Shaping a nanobody against the ATP synthase epsilon chain

The starting design is a 116-residue nanobody that sits mainly against the beta strands of its target, the ATP synthase epsilon chain of Mycoplasmopsis agassizii.

Target sequence: MARTTRLTITTPEGVFFDDQVDIVTIRTSLGDLGLLANMEETIADLVISELHINHINTPKHRSVAIDSGIVYVKKDQITIVTSAAEFSENINIERARLAQDQAQKALNDLRRQGTIDSEQEARLKRSINRLKIASNKH

Starting nanobody: EVQLQASGGGLVQAGGSLRLSCAASRSSFRILAMGWYRQAPGKQRELVASIIGGWYKIYPDSVKGRFAISRDNAENTVYLQMNSLKPEDTAVYYCNTIVNLRGHFWGQGTQVTVSS

Predicted starting complex, target first:
């Protein structure tokens, strides 16, 4: 029998998700990982991407637009700490397009001033990720 | 690349306290987490504390309630306050950062020795 593990996803606004899961699939700087129960303790980076709760194409599957952060893996628990998370079905496309336009305009203005702003780059990547995830559902 | 400079180790009696600090060099990439690991002779390196995004703190049970991690918001400096030290806390302590898109960076270790 496949074991489940506890997945907790936490943002500065509070706990986004806390339940037993079969698998969680994430993207790190080194590639995609499937995280299961009874894995060796580790801590790794989490990049802005689509996170999959449970197996794709099963009734328990959930897709999450996840921001950058950290994953901490323990024997019976996976903890994700991220600046933002949103279920794919809750993504507002119009809001994401506006955020994309605002971030791009701000980056263009800063670039003209010879300034680098990693927060605006992150905002742009976040909006692009959400638009991609929302379009792929359809 | 991120360079890490750690300080504050030393010899202390059991029950005593030490404070470690670690400064990270400036980086154009966002630092996602800063923390401390330790390695005793003949043992594997283990997590001691990590602070994620400047707000979320992780401690293993062996140090919970005795150690406190904090980060200076204006600087890339992390501190580890170690209280109620025990001989089993004796180890080389390593500062660590996790940088967005770049992964882990490690400082040189600092020895902490707790005598009975």
């Amino acid at each position: 029998m496949a074991r489940t593990t506890r997945l907790t996803i936490t943002t500065p606004e509070g706990v986004f998700f806390d339940d037993q899961v079969d698998i969680v699939t994430i993207r790190t700087s080194l590639g995609d990982l499937g995280l299961l129960a009874n894995m060796e303790e580790t801590i790794a980076d989490l990049v802005i991407s689509e996170l999959h709760i449970n197996h794709i194409n099963t009734p328990k599957h959930r897709s999450v637009a996840i921001d950058s952060g950290i994953v901490y893996v323990k024997k019976d628990q996976i903890t994700i700490v991220t600046s933002a998370a949103e279920f794919s079905e809750n993504i507002n496309i119009e809001r994401a397009r506006l955020a994309q336009d605002q971030a791009q305009k701000a980056l263009n203005d800063l670039r003209r001033q010879g300034t680098i702003d990693s927060e605006q780059e992150a905002r742009l990547k976040r909006s692009i990720n959400r638009l991609k995830i929302a379009s792929n559902k359809h | 690349e991120v360079q890490l400079q750690a300080s504050g180790g030393g010899l202390v009696q059991a029950g005593g306290s030490l404070r470690l600090s670690c400064a990270a060099s400036r980086s154009s990439f966002r630092i996602l987490a800063m923390g401390w690991y330790r390695q005793a002779p003949g043992k594997q390196r283990e997590l001691v504390a990590s602070i994620i995004g400047g707000w979320y703190k992780i401690y293993p049970d062996s140090v919970k309630g005795r150690f406190a991690i904090s980060r200076d918001n204006a600087e890339n400096t992390v501190y580890l306050q170690m209280n109620s030290l025990k001989p089993e806390d004796t180890a080389v302590y390593y500062c660590n950062t996790i940088v967005n898109l770049r992964g882990h960076f490690w400082g040189q270790g600092t020895q902490v020795t707790v005598s009975s």

All structures and binding effects here are computed, not measured. Numbering is sequential along each chain, not by an antibody scheme.

The binder's L32 and A33 in CDR1, I52 in CDR2 and I98 in CDR3 gather around target I70. Its CDR2 residues W55 and Y56 cover target T10 and V81, while L47 and I58 meet target Y72. Binder Y37, I98 and H104 touch target I43. Each trial mutates the best design so far, the incumbent.

Now, when it comes to R to N at position 30, N to T at position 100 and G to N at position 103, predicted binding gets much worse. Binder R30 and N100 only graze the target near its S68, and G103 has no steady partner. The variant cannot be placed reliably, and such faint contacts don't explain why.

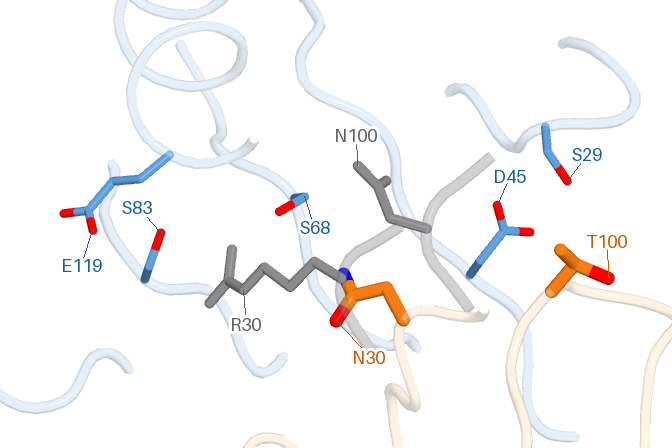
R to N at position 30 and N to T at position 100 near target S68, S83 and E119, with old side chains gray, new ones orange and target residues blue. Throughout, dashed lines are the polar contacts of just the one model drawn; some don't hold up in repeat predictions, and the text doesn't count them.

Let's talk about Y to T at position 56. It badly hurts predicted binding. The tyrosine spans target T10, T79 and V81, and with threonine no convincing complex emerges. The short side chain probably cannot cover that stretch of sheet.

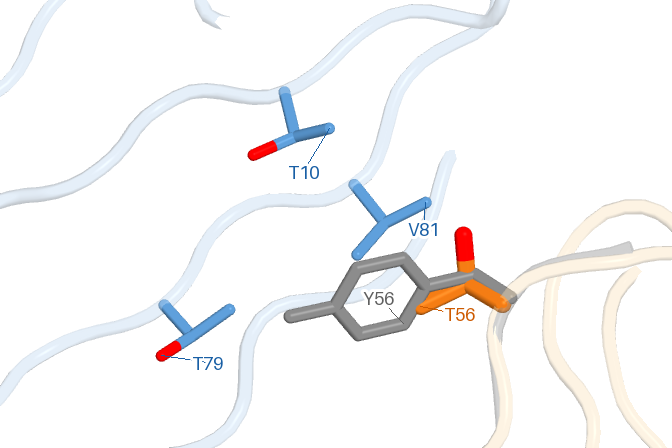
Y to T at position 56 beside target T10, T79 and V81, with the variant laid onto the earlier pose.

With I to L at position 52, N to E at position 100 and R to Q at position 102, predicted binding comes out stronger than for the incumbent. L52 keeps its hold on target I70 and V81, E100 turns a glancing touch into a hydrogen bond with target S68, and position 102 stays out of steady contact. Binder L47 also picks up target I43. The hydrogen bond may help, though no mutation is tested alone. All three carry forward.

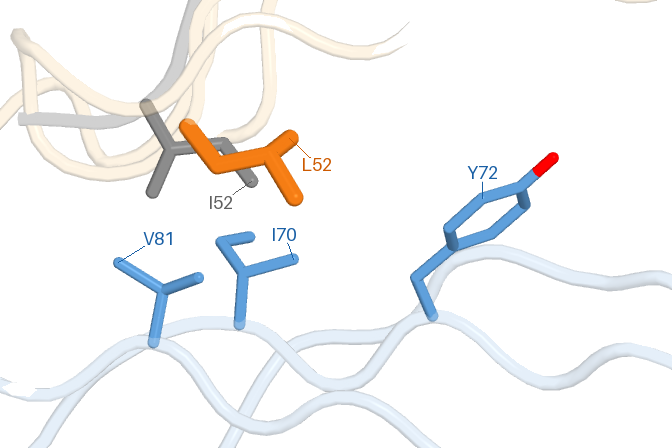
I to L at position 52 beside target I70, Y72 and V81.

Swap in R to D at position 30, L to Y at position 32 and Y to K at position 56, and the nanobody ends up a far weaker binder in the prediction. In the incumbent, R30 hydrogen-bonds to target S68, L32 rests on target I70 and Y56 lies across the sheet. The variant finds no dependable position, and any of these disruptions could be responsible.

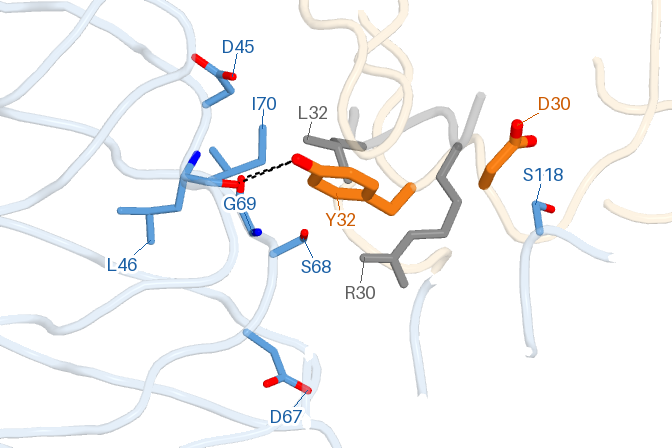
L to Y at position 32 and R to D at position 30 near target S68, G69 and I70.

Now, for R to W at position 30, L to G at position 32 and L to Y at position 101, computed binding gets worse. W30 trades the hydrogen bond with target S68 for contact with S68 and G69. Y101, where leucine only skimmed the surface, touches target V47 and bonds through its backbone to target D45. But G32 hardly reaches target I70, so lost hydrophobic cover may outweigh the gains.

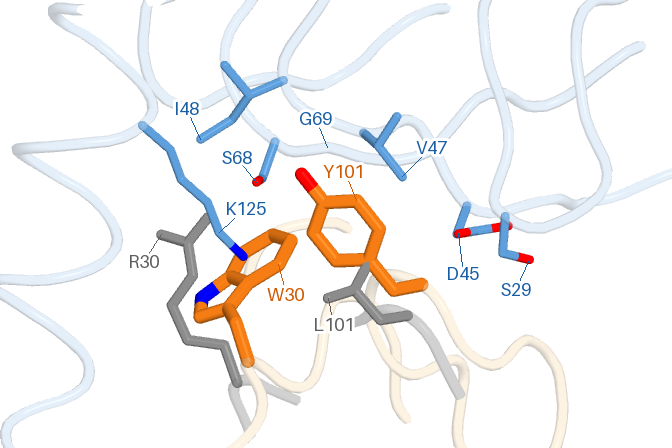
R to W at position 30 and L to Y at position 101 near target D45, V47, S68 and G69.

Let's take L to F at position 52, Y to I at position 56 and H to L at position 104. They hurt predicted binding severely. F52 spreads beyond target I70 and V81 to G69, T82 and S83, while I56 loses target T79. L104 touches target D45, giving up histidine's hydrogen bond to the target I43 backbone. The binder shifts and its L32 leaves target I70, perhaps because the ring at 52 crowds the fit.

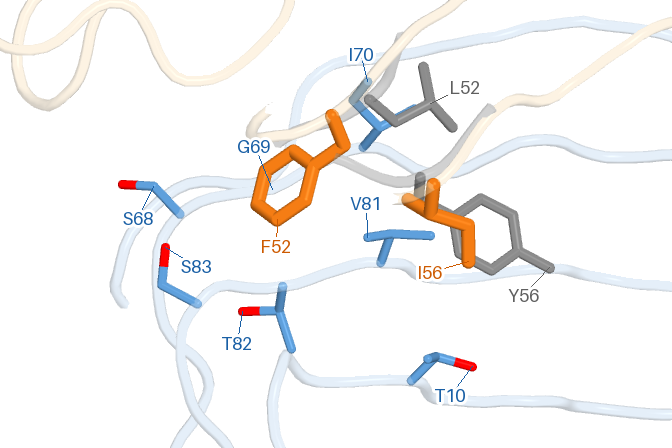
L to F at position 52 and Y to I at position 56 near target T10, I70 and V81.

With W to H at position 55, modelled binding comes out far weaker than for the incumbent. Tryptophan covers target T10, T11, P12 and V81, whereas the histidine variant has no trustworthy placement. A smaller, more polar ring seems a poor match for the proline ring and the methyl groups here.

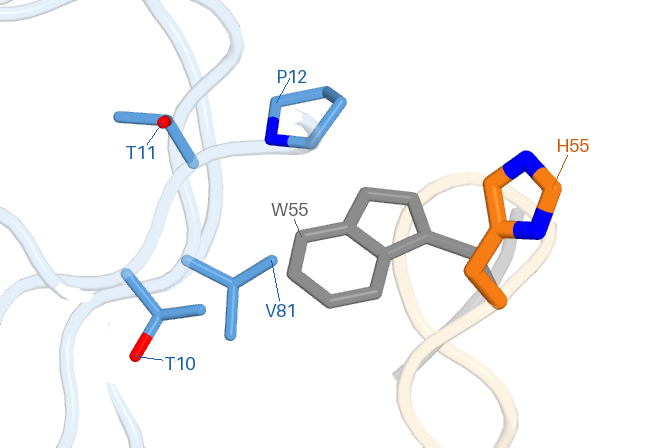
W to H at position 55 beside target T10, T11, P12 and V81, with the variant laid onto the earlier pose.

Swap in I to G at position 98 and the nanobody is predicted to be a much weaker binder. The isoleucine bridges target I43 and I70, and without it the complex becomes uncertain. Glycine likely leaves a hydrophobic gap and may also loosen CDR3.

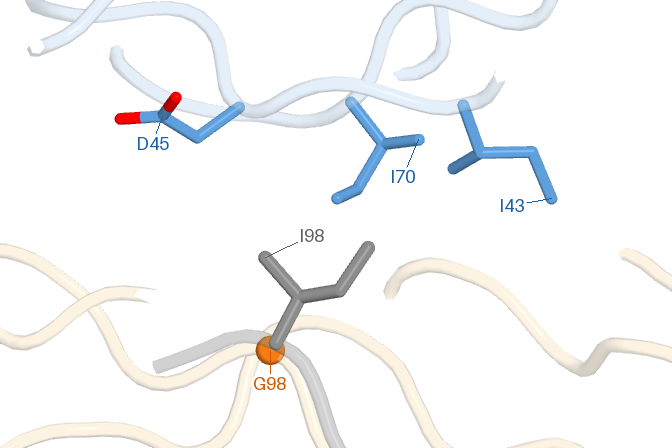
I to G at position 98 beside target I43, D45 and I70, with the variant laid onto the earlier pose.

Now, when it comes to Y to R at position 56, predicted binding gets far worse. Arginine still reaches target T79 but lets go of T10 and V81. Length is apparently not enough: this uncharged patch seems to suit tyrosine's flat face.

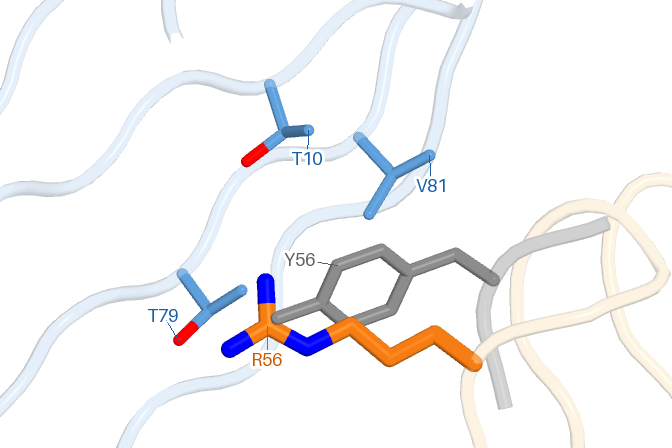
Y to R at position 56 beside target T10, T79 and V81.

Let's talk about L to K at position 52. It does major harm to computed binding. Lysine keeps target I70 and V81 and adds G69, but binder L32 loses target I70. Even a new salt bridge from binder R30 to target E119 does not compensate. Putting a charge among hydrophobic side chains is the likely cost.

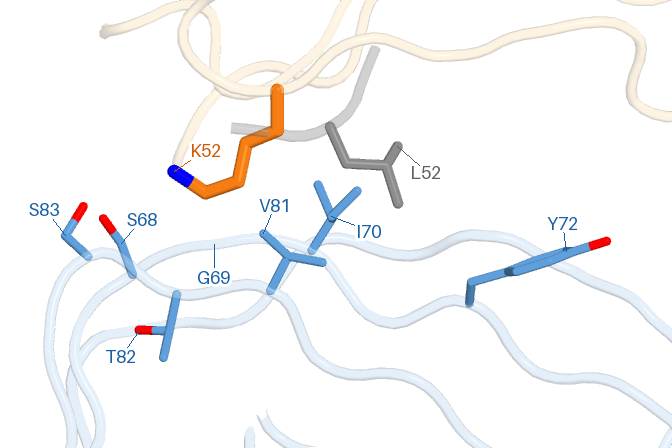
L to K at position 52 beside target G69, I70 and V81.

With L to V at position 32, L to F at position 52 and I to V at position 58, predicted binding falls far below the incumbent's. V58 retains target Y72, and F52 again spreads out, touching target S68, G69, T82 and S83 as well. Meanwhile, binder positions 32 and 33 both lose target I70. A wider footprint at 52 may be poor payment for uncovering that residue.

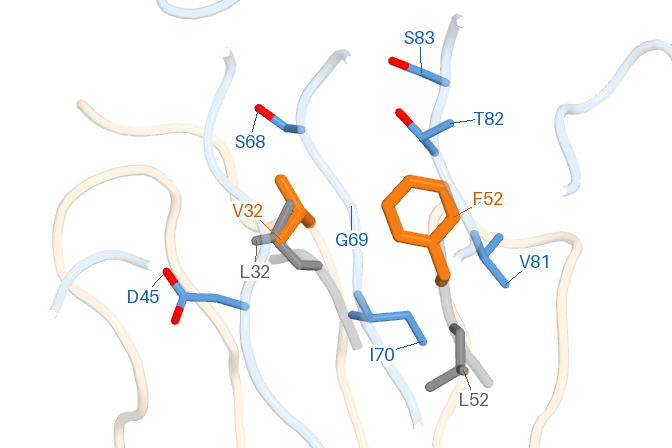
L to F at position 52 and L to V at position 32 near target S68, G69, I70 and V81.

Swap in G to L at position 53 and the nanobody ends up a stronger binder in the prediction. Glycine only brushes target V81, while leucine settles against G69, V81 and T82. It appears to fill vacant space beside the hydrophobic patch, although binder L47 loses target I43. The mutation joins the incumbent.

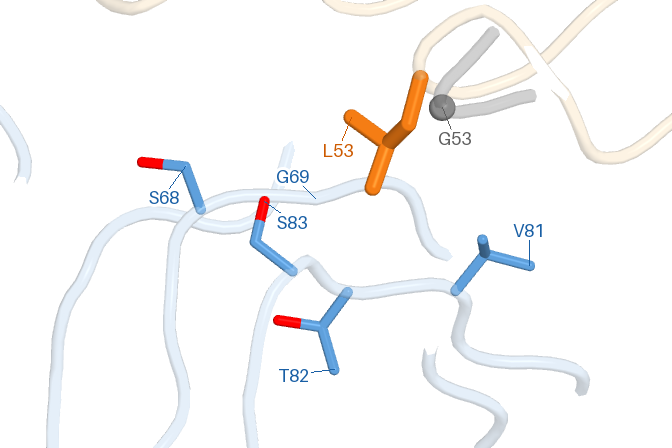
G to L at position 53 beside target G69, V81 and T82.

Now, for L to I at position 52, W to F at position 55 and K to P at position 57, predicted binding gets better. The restored I52 holds target I70 and V81, F55 keeps tryptophan's partners, and position 57 has no steady contact before or after. Binder L53 trades target G69 for S83, and framework D61 gains a salt bridge with target K74. Proline might stiffen CDR2, but the credit cannot be divided. All three mutations are kept.

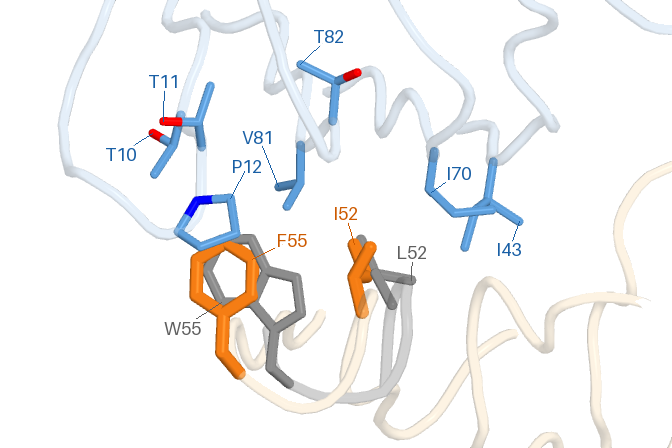
W to F at position 55 and L to I at position 52 near target T10, P12, I70 and V81.

Let's look at F to V at position 55. It hurts predicted binding. Phenylalanine lies over target T10, T11, P12 and V81, and valine holds none of them steadily. The position seems to need size as well as hydrophobicity.

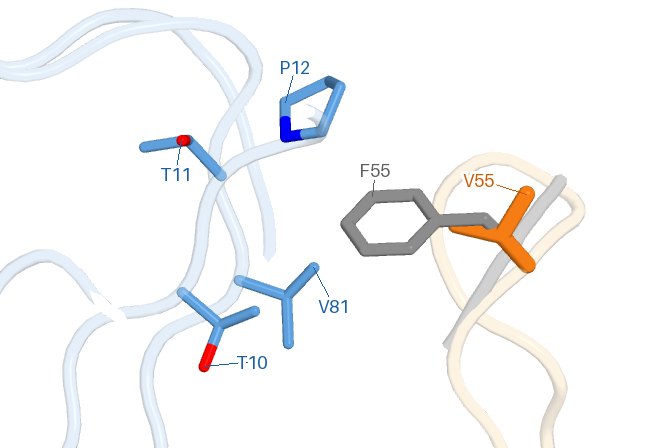
F to V at position 55 beside target T10, T11, P12 and V81.

With R to T at position 30, I to T at position 52 and E to Q at position 100, computed binding comes out much weaker than for the incumbent. Binder R30 sits near the like-charged target R126, so removing it could bring relief. But the mutations also make I52 smaller and more polar and alter E100, the partner of target S68. No reliable arrangement emerges, and the culprit is unclear.

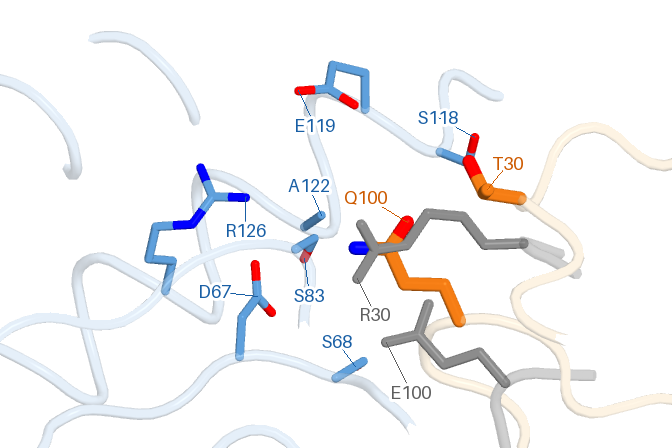
R to T at position 30 and E to Q at position 100 near target S68, E119 and R126.

Swap in F to M at position 55, Y to V at position 56 and Y to L at position 59, and the nanobody is predicted to bind far more weakly. M55 keeps only target V81, V56 has no steady partner, and position 59 goes from grazing target Y72 and K74 to grazing E41. The binder shifts, its I52 losing target V81 and its L47 losing target Y72. Removing the rings at 55 and 56 plausibly unseats CDR2.

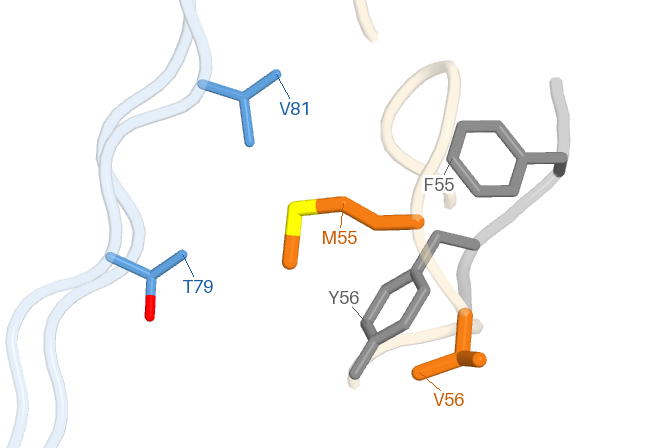
F to M at position 55 and Y to V at position 56 near target T79 and V81, with the old binder laid onto the new pose.

The overall best is the incumbent from trial 13, with a confidently modelled interface and far better predicted binding than the start. Its new residues are L53, F55, P57, E100 and Q102.

Final nanobody: EVQLQASGGGLVQAGGSLRLSCAASRSSFRILAMGWYRQAPGKQRELVASIILGFYPIYPDSVKGRFAISRDNAENTVYLQMNSLKPEDTAVYYCNTIVELQGHFWGQGTQVTVSS

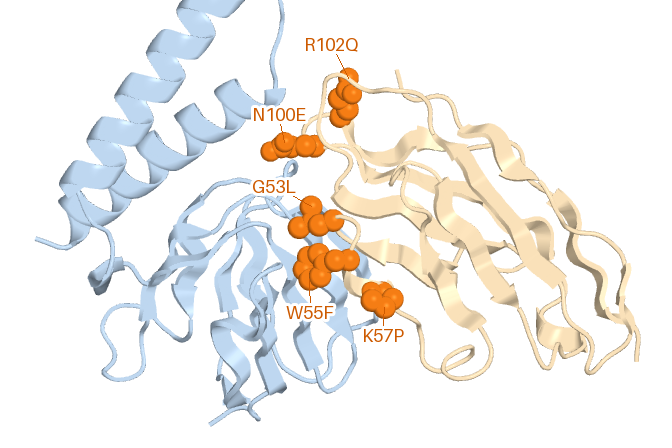
The whole final complex, with the target pale blue, the binder pale orange and side chains that differ from the start as orange spheres.

For this target, the predictions favor hydrophobic cover over its I70 and V81. On the binder, that means isoleucine or leucine at 52, leucine at 53 and isoleucine at 98, supported by L32 and A33. They favor a large hydrophobic ring, phenylalanine or tryptophan, at 55 over target T10 to P12, and tyrosine at 56 across target T10, T79 and V81. Binder L47 and I58 cover target Y72. Polar links from binder E100 to target S68 and binder D61 to target K74 accompany the gains, though neither is tested alone.

The predictions argue against lysine at 52, histidine or valine at 55, threonine or arginine at 56 and glycine at 98. Phenylalanine at 52 and replacements for L32 also look unfavorable, but appear only alongside other mutations. Extra contacts at the edge seem to count for little when the hydrophobic center is disturbed.